Mutating a minibinder against a PepSY-like domain from Elizabethkingia

The binder covered a stretch of beta sheet and its flanking loops, where aromatic and aliphatic side chains lay among polar and charged ones. That surface belongs to the target, a beta-lactamase-inhibitor-like PepSY-like domain-containing protein from Elizabethkingia. All structures and binding effects here were computed, and none was measured.

Target sequence: MKKMFYLASLLIGGAAFAQITTNEINGIKVNMPLTELNAKFKQDIKPKVVENFTDEPENFTPVTINGTKYNLIFVKDFYSPEKILVYSVATTDPKSKGKNPIGIGSTLAELKKAYAKESTDTTGNTFTVYQKDKGERILIFKLKNNKVTRIFASVFAAG

Starting binder, 64 residues: MLKIEIDKKNKRMKIKSEKGIIFIGAVKDAVIFSADIEDKFEVRIAKTKEEREKVFEELLKKLL

In silico complex, binder last:
């Protein structure tokens, strides 16, 4: 009796540390209010707020959170424009992998295995994971020489 | 070669080619275009019919 309960407990414990998803990178959440982000990570971020943009450095607010470098893009909330939200969070910092199953340096084969049950796409050097059912979020991996060099999670379609 | 998928439940459209992808979604009185084409990700917010048509044409040309 007791040994069977231990074995069942061990089988449940896999993949518990996945914090690179369509919704977040390491607790920095897509659509997160700026005030919540600052409070959560004890930051005083005063961002560049954009409306139309490309994924280029002129639109980034760079931050270092828990020793890891991220590039954030901030927008006004469409429904409550006095609120500022995280539109996307991106990183090229290998430390962002942490305990996650994949991250910077992962191969395409590893990405395909890790996200095998998700809605995904591979086009050129881009591997994309789509938020299932809601479709409001996207997770994008950019590869160079079959290694992930950049990861970003973003709002991708309104919902 | 274009592949078009429509998600009526979530009011979204996806247009894909070998060069990339365009996602189109409605929010309140606006349409948001999110595109990842030839390693360039961009976001365009269109609040008028004229803006929607212009942005759609511009992005579709890049996708073709």
């Amino acid at each position: 009796m007791k040994k069977m309960f231990y074995l069942a407990s061990l089988l449940i414990g896999g993949a518990a540390f996945a914090q690179i998803t369509t919704n977040e990178i390491n607790g920095i959440k897509v659509n997160m209010p700026l005030t919540e982000l600052n409070a959560k990570f004890k930051q005083d971020i005063k961002p560049k707020v954009v409306e139309n943009f490309t994924d280029e450095p002129e639109n980034f607010t760079p931050v270092t959170i828990n020793g890891t470098k991220y590039n954030l893009i901030f927008v006004k909330d469409f429904y409550s424009p006095e609120k500022i939200l995280v539109y996307s969070v991106a990183t090229t910092d290998p430390k962002s992998k942490g305990k996650n199953p994949i991250g910077i340096g992962s191969t395409l084969a590893e990405l395909k295995k890790a996200y095998a049950k998700e809605s995904t796409d591979t086009t050129g050097n881009t591997f994309t994971v789509y938020q299932k059912d809601k479709g409001e979020r996207i997770l994008i991996f950019k590869l160079k020489n079959n290694k992930v060099t950049r990861i970003f999670a973003s709002v991708f379609a309104a919902g | 070669m274009l592949k078009i998928e429509i998600d009526k439940k979530n009011k979204r459209m996806k247009i894909k080619s070998e060069k990339g992808i365009i996602f189109i979604g409605a929010v309140k009185d606006a349409v948001i275009f999110s595109a990842d084409i030839e390693d360039k990700f961009e976001v365009r917010i269109a609040k008028t019919k004229e803006e929607r048509e212009k942005v759609f044409e511009e992005l579709l040309k890049k996708l073709l």

Each variant was built on the best design so far and compared with it. The binder residues discussed are all numbered below 50, and the target residues above 50.

1. Outcome of V27I and F41Y: a predicted destabilization of the complex. Binder F41, on strand 5, had rested against target D55, I140, F152 and F156, and loop residue V27 against Y79 and A158. A hydroxyl may be unwelcome in the largely nonpolar patch around position 41, but the variant could not be placed reliably, so the cause stayed open.

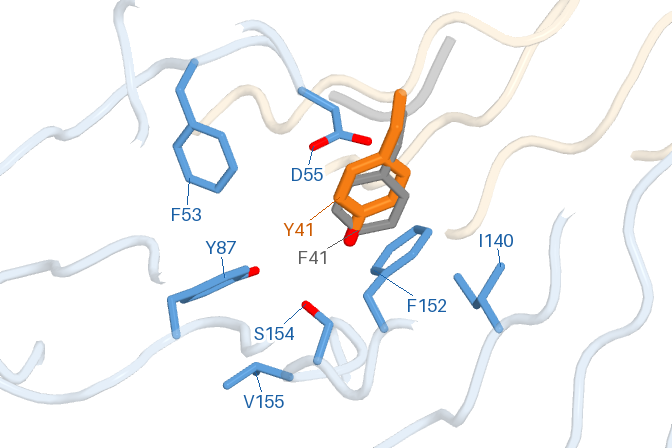
F41Y near target D55, Y87, I140 and F152, with the old side chain gray, the new one orange and target residues blue. Throughout, dashed lines are the polar contacts of just the one model drawn; a bond that most other predictions lack is treated as absent in the text.

2. Following A26Y and R44Y, predicted binding was essentially unaltered. Both strand positions had only grazed the target. Y26 made a backbone hydrogen bond with target A158 and Y44 leaned on N52, while binder R12 lost its hydrogen bond to the K134 backbone. These changes may have cancelled out.

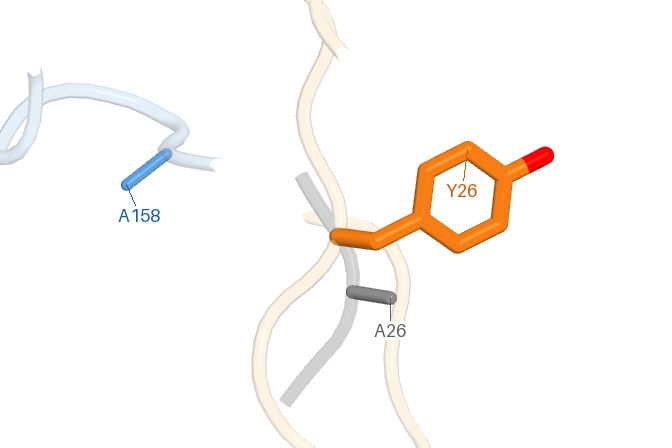
A26Y beside target A158.

3. Bottom line on K16H, V27Y, S34L and F41I: much poorer predicted binding, with no dependable pose. Binder K16 had formed a salt bridge with target D121, and S34 a hydrogen bond to the F156 backbone. The variant gave up that lysine, that hydroxyl and the F41 ring together, so no single loss could be blamed.

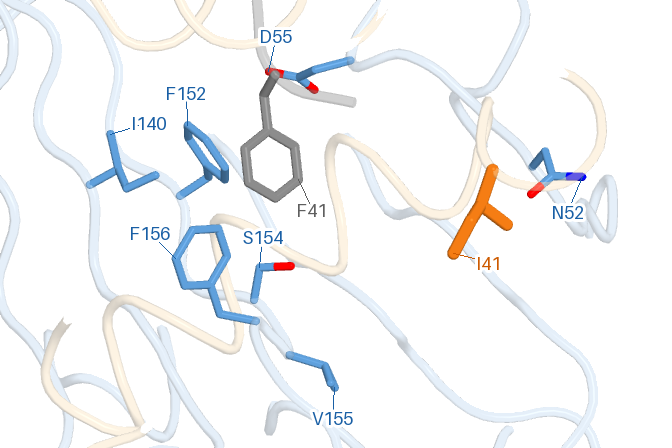
F41I overlaid on the earlier pose, near target D55, I140, F152 and F156.

4. With F23R and D29E, the binder probably held the target more tightly, according to the prediction. On strand 3, R23 kept the old contact with target F156 and added packing and a hydrogen bond with Y130, which suits a long side chain with a polar tip. Loop residue 29 went from brushing F78 to no lasting contact. Contacts also shifted elsewhere, so the credit was uncertain. This became the best design so far.

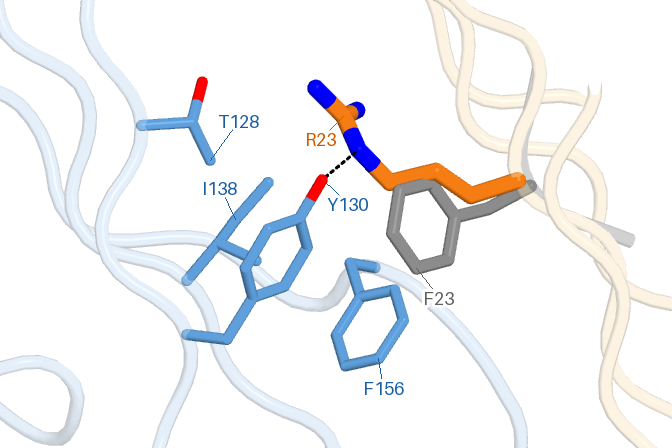
F23R among target T128, Y130, I138 and F156.

5. Our calculations indicated that N10D, R12L, G20S and D36E disfavored complex formation. On strand 2, R12 had hydrogen-bonded to the backbone of target K134 and G135. Leucine cannot do that and kept only the F156 contact, a plausible cost. D10 traded K134 for a hydrogen bond to S119, S20 remained peripheral, and E36 preserved the contacts with T126 and K142.

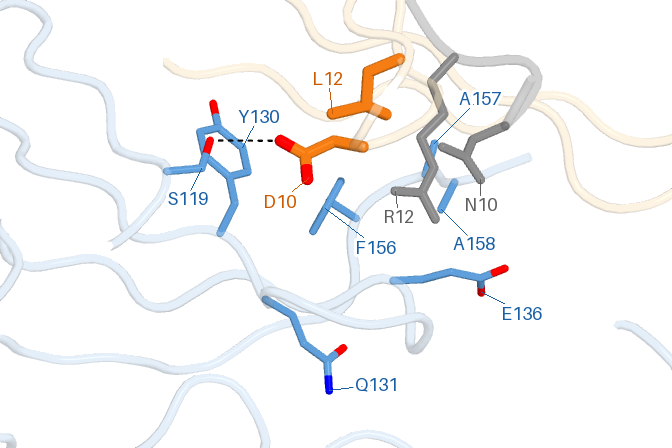
R12L and N10D with target S119, E136 and F156.

6. One would expect the D36Q and K40L variant to bind more weakly than the best design so far. On strand 4, neutral Q36 kept the hydrogen bond to target T126 but lost the K142 salt bridge, and binder D39 let go of T126. New packing of L40 on T54 and E56 apparently did not compensate.

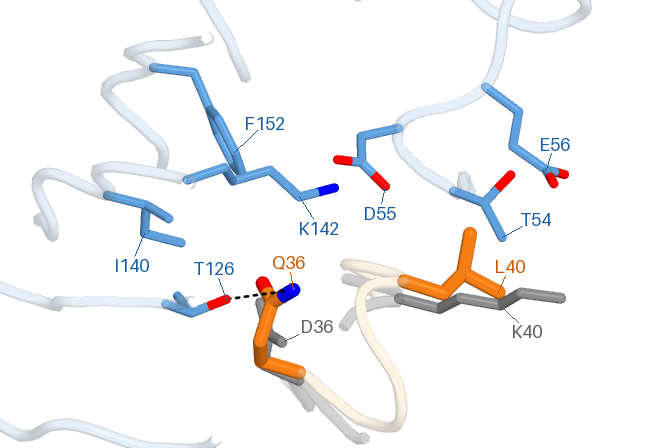
D36Q and K40L near target T54, E56, T126 and K142.

7. Outcome of I21T, V27N, S34I and V43I: a large predicted destabilization. The original residues had touched target T123, A158, F156 and F53, respectively. Two nonpolar side chains became polar and two others grew, but without a trustworthy pose their effects could not be separated.

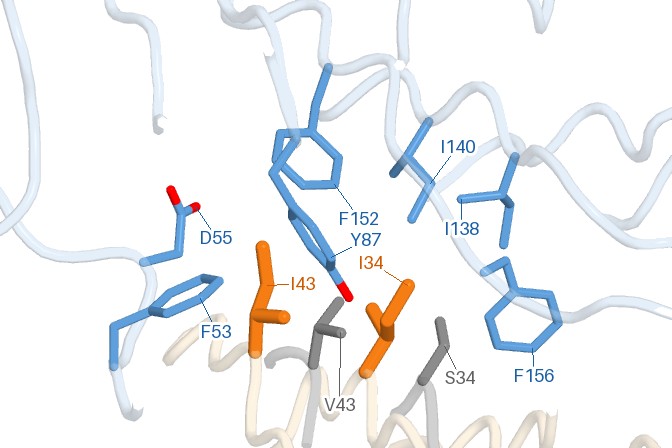
V43I and S34I near target F53, Y87 and F156.

8. Following R23F, G25Q, D36Y and I45L, predicted binding was greatly enhanced, and the pose shifted. Y36 gave up the aspartate's polar contacts with target T126 and K142 to lie against I138, I140 and F156, a hydrophobic patch well suited to a ring. The restored F23 left Y130 and covered G135, F156 and A157. Q25 reached A158, and L45 added packing on E51 and F78. Broader nonpolar contact probably drove the gain, though no mutation was isolated. All four were carried forward.

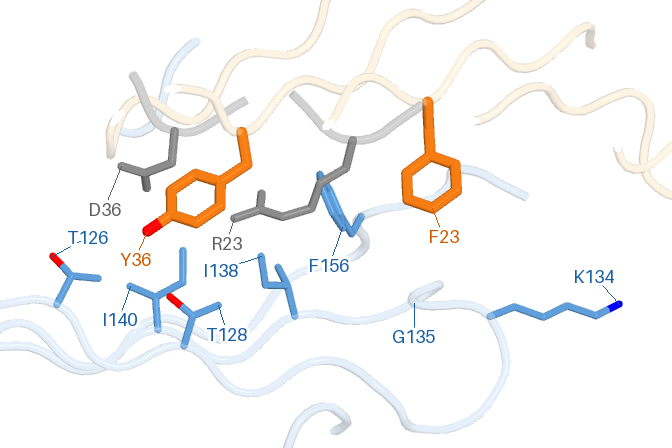
D36Y and R23F with target G135, I138, I140 and F156.

9. Bottom line on I21Y, A35E, D39T and L45Q: far poorer predicted binding. Binder I21 had sat against target Y130 and F156, L45 against E51 and F78, and loop residue D39 had paired with K142, while A35 was marginal. Crowding, lost charge or added polarity could each have hurt, but no reliable pose emerged to show which.

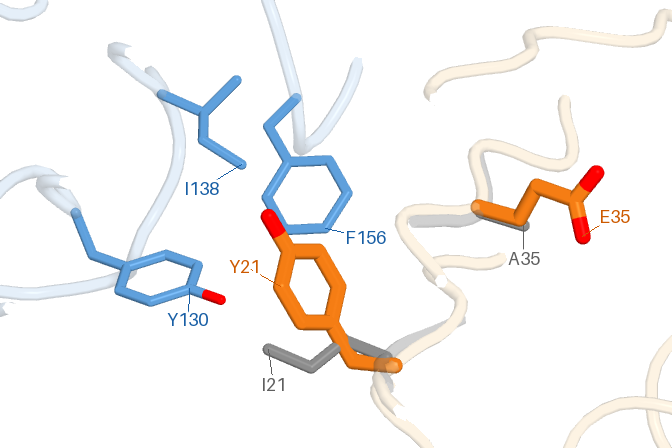
I21Y and A35E overlaid on the earlier pose, near target Y130, I138 and F156.

10. R12E and F23Y probably left the binder gripping less tightly, by the calculations. R12 had formed a salt bridge with target E136 and a hydrogen bond to the A158 backbone. E12 lost both, as one might expect of an acid placed near another acid. Y23 stayed on F156 and A157 but exchanged G135 for E136.

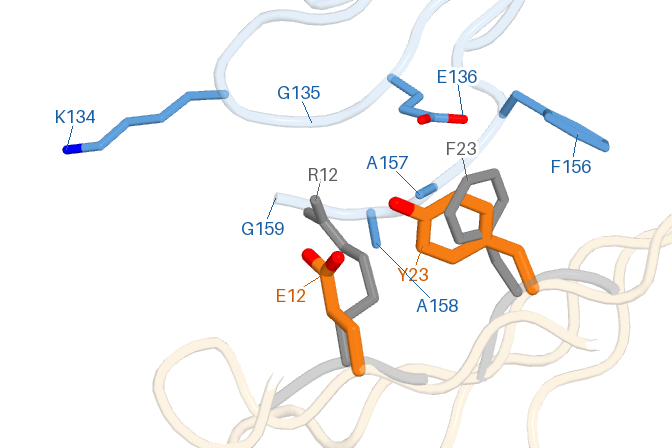
F23Y and R12E near target G135, E136, F156 and A158.

11. Our calculations indicated that F41I and L45Y strongly disfavored complex formation. I41 kept its backbone pairing with target D55 but no longer reached Y87 or F156, whereas Y45 retained the leucine's contacts. That pointed to the missing ring at 41, although binder R12 also lost several contacts.

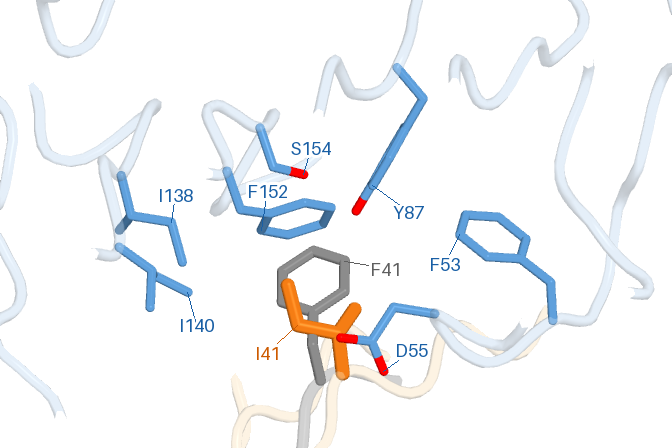
F41I among target D55, Y87, I140 and F152.

12. One would expect the I21L, Y36F, D39E and E42P variant to bind far more weakly. L21 kept its partners, but F36 slid off target I138 and F156, and E39 lost the T126 hydrogen bond and K142 salt bridge. P42 barely reached T54, and neighboring F41 lost its backbone pairing with D55, perhaps because proline distorted the strand.

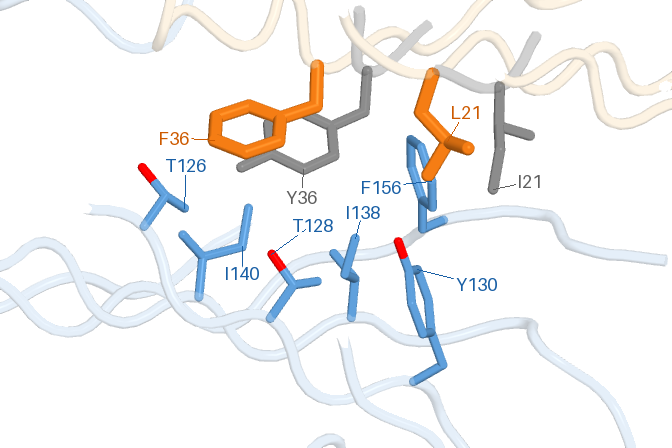
Y36F and I21L near target T126, Y130, I140 and F156.

13. Outcome of Y36E and V43I: a strongly destabilized complex in the prediction. E36 hydrogen-bonded to target T128 but abandoned I138, I140 and F156. I43 reproduced the valine's contacts with F53 and Y87, so uncovering the hydrophobic patch looked like the larger cost.

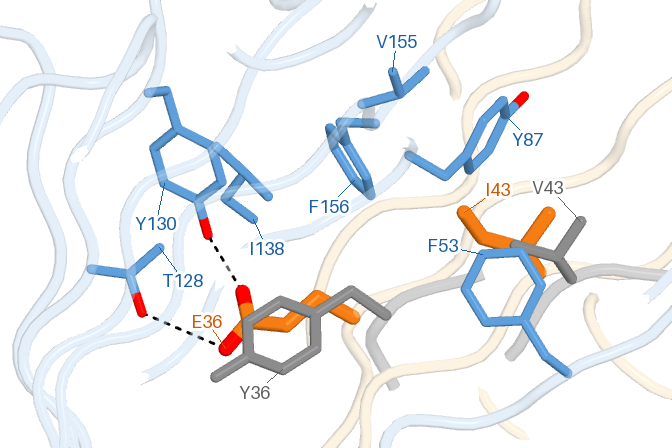
Y36E and V43I with target F53, Y87, T128, I138 and F156.

14. Following E42A and R44E, computed binding was about the same. Position 42 gave up its packing on target T54, and position 44 only skimmed N52 with either charge. Neither of the original strand 5 side chains seemed to contribute much.

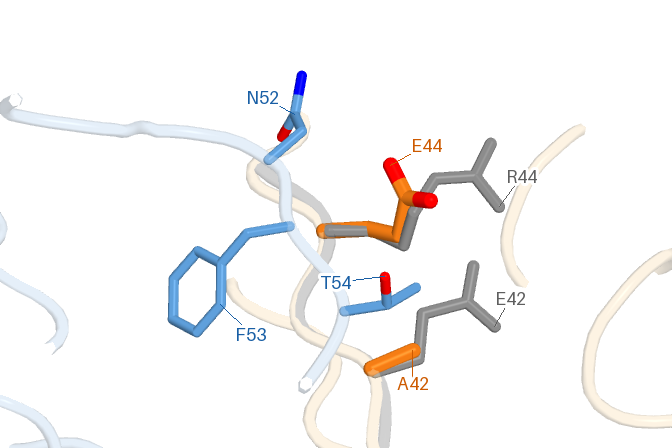
E42A and R44E beside target N52, F53 and T54.

15. Bottom line on F23Y and Y36P: much poorer predicted binding. P36 touched target F156 but not I138 or I140, and proline is generally a poor fit within a strand. Y23 lost G135, and the salt bridge from binder D39 to K142 disappeared as well.

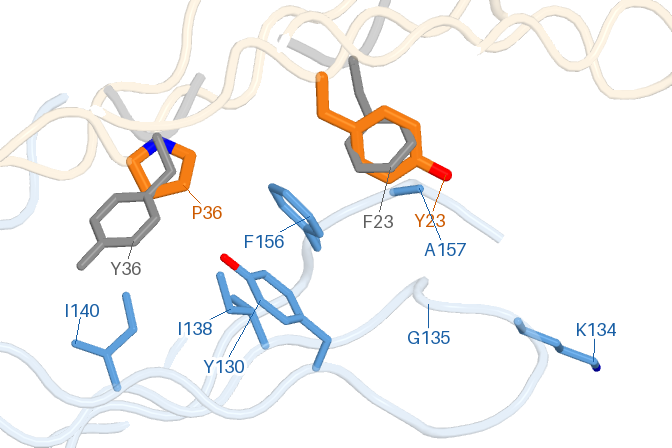
Y36P and F23Y near target G135, I138, I140 and F156.

16. With I32V and R44W, the modelled binder probably held on more tightly. V32, on strand 4, kept the contacts with target F78 and A158, while W44 packed on N52, which arginine had barely reached. The broad indole may have helped, but tyrosine made that contact in variant 2 without a net gain, so the contacts did not fully explain the result. Both mutations were kept.

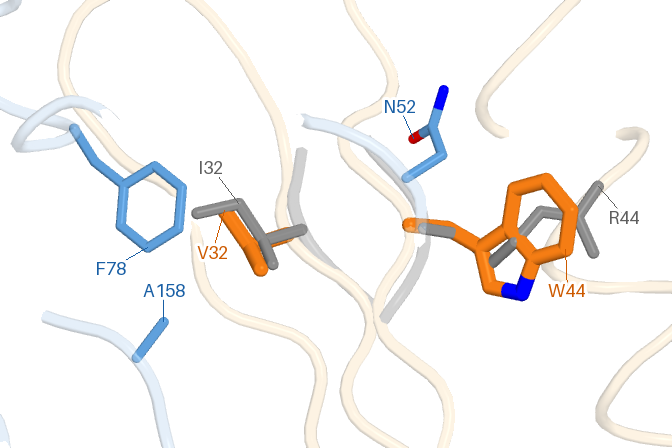
I32V and R44W with target N52, F78 and A158.

17. Our calculations indicated that F23Y and V43I disfavored complex formation. Y23 replaced packing on target G135 with a hydrogen bond to its backbone, and I43 kept the same partners as valine. The contacts offered little explanation, though every variant containing either mutation had fared worse.

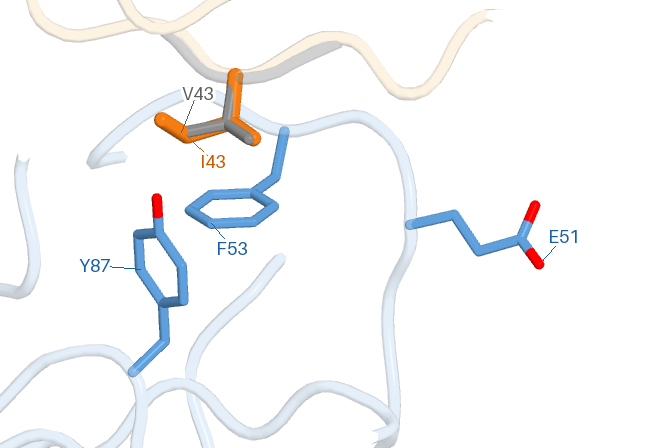
V43I near target E51, F53 and Y87.

18. One would expect the A26W, V32Q, D39Q and F41L variant to bind much more weakly. W26 lost the alanine's backbone hydrogen bond to target Y79, and polar Q32 withdrew from F78. Q39 could not keep the K142 salt bridge, and L41 fell short of Y87. The damage was plausibly shared across the interface.

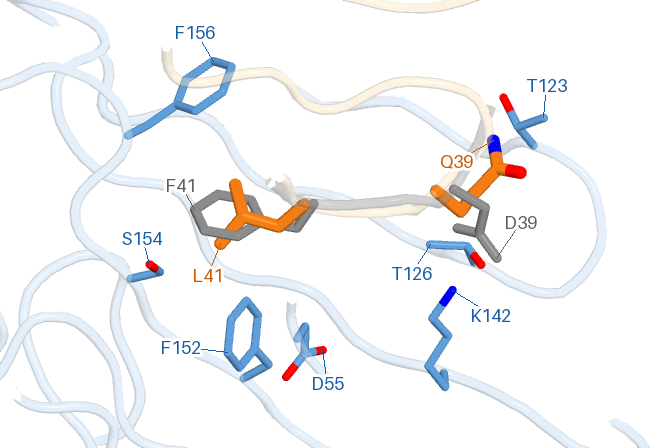
F41L and D39Q near target D55, T126, K142 and F152.

19. Outcome of F41W and L45H: a large predicted loss of complex stability. W41 reached target F53, S88 and S154 but left F156, while H45 exchanged F78 packing for a hydrogen bond to the E51 backbone. Binder R12 and I21 lost contacts too, suggesting that the larger ring may have nudged the binder out of position.

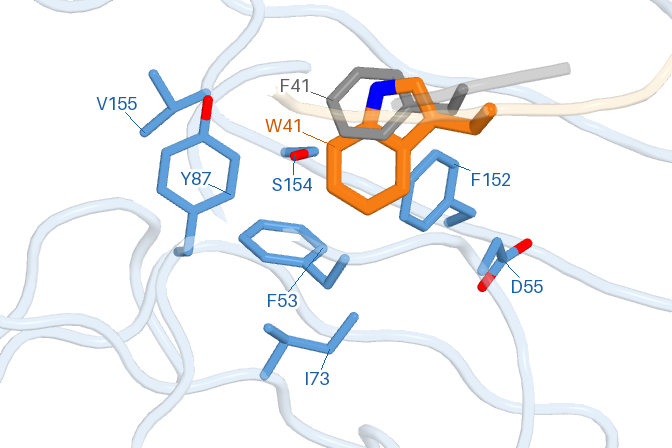
F41W among target F53, D55, Y87, F152 and S154.

The best design overall was variant 16, predicted to bind far better than the start and with a confidently modelled interface. It carried G25Q, D29E, I32V, D36Y, R44W and I45L.

Final sequence: MLKIEIDKKNKRMKIKSEKGIIFIQAVKEAVVFSAYIEDKFEVWLAKTKEEREKVFEELLKKLL

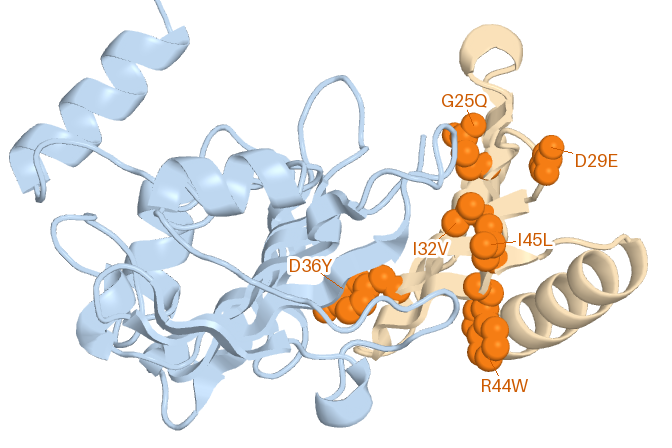
The whole final complex, with the target pale blue, the binder pale orange and side chains that differ from the start as orange spheres.

For this target, the predictions favored a hydrophobic center built around target F156. Binder I21 and F23 covered it from strand 3, Y36 spanned it together with I138 and I140, and F41 bridged it to Y87 and F152. Beside this center, binder positions 41, 43 and 45 made backbone hydrogen bonds to target D55, F53 and N52. Valine at 43, and aliphatic side chains at 32 and 45 against target F78, completed the packing.

At the rim, the predictions favored arginine at binder position 12, facing target E136, and aspartate at 39, facing T126 and K142. Positions 42 and 44 were more forgiving, with tryptophan at 44 part of the best combination.

Since mutations always came in groups, the cautions are inferences. The predictions argued against replacing F41 with anything tried, larger or smaller, and against giving up Y36, R12 or D39. They also disfavored proline in the contacting strands, polar replacements at 32 or 45, and the seemingly mild F23Y and V43I.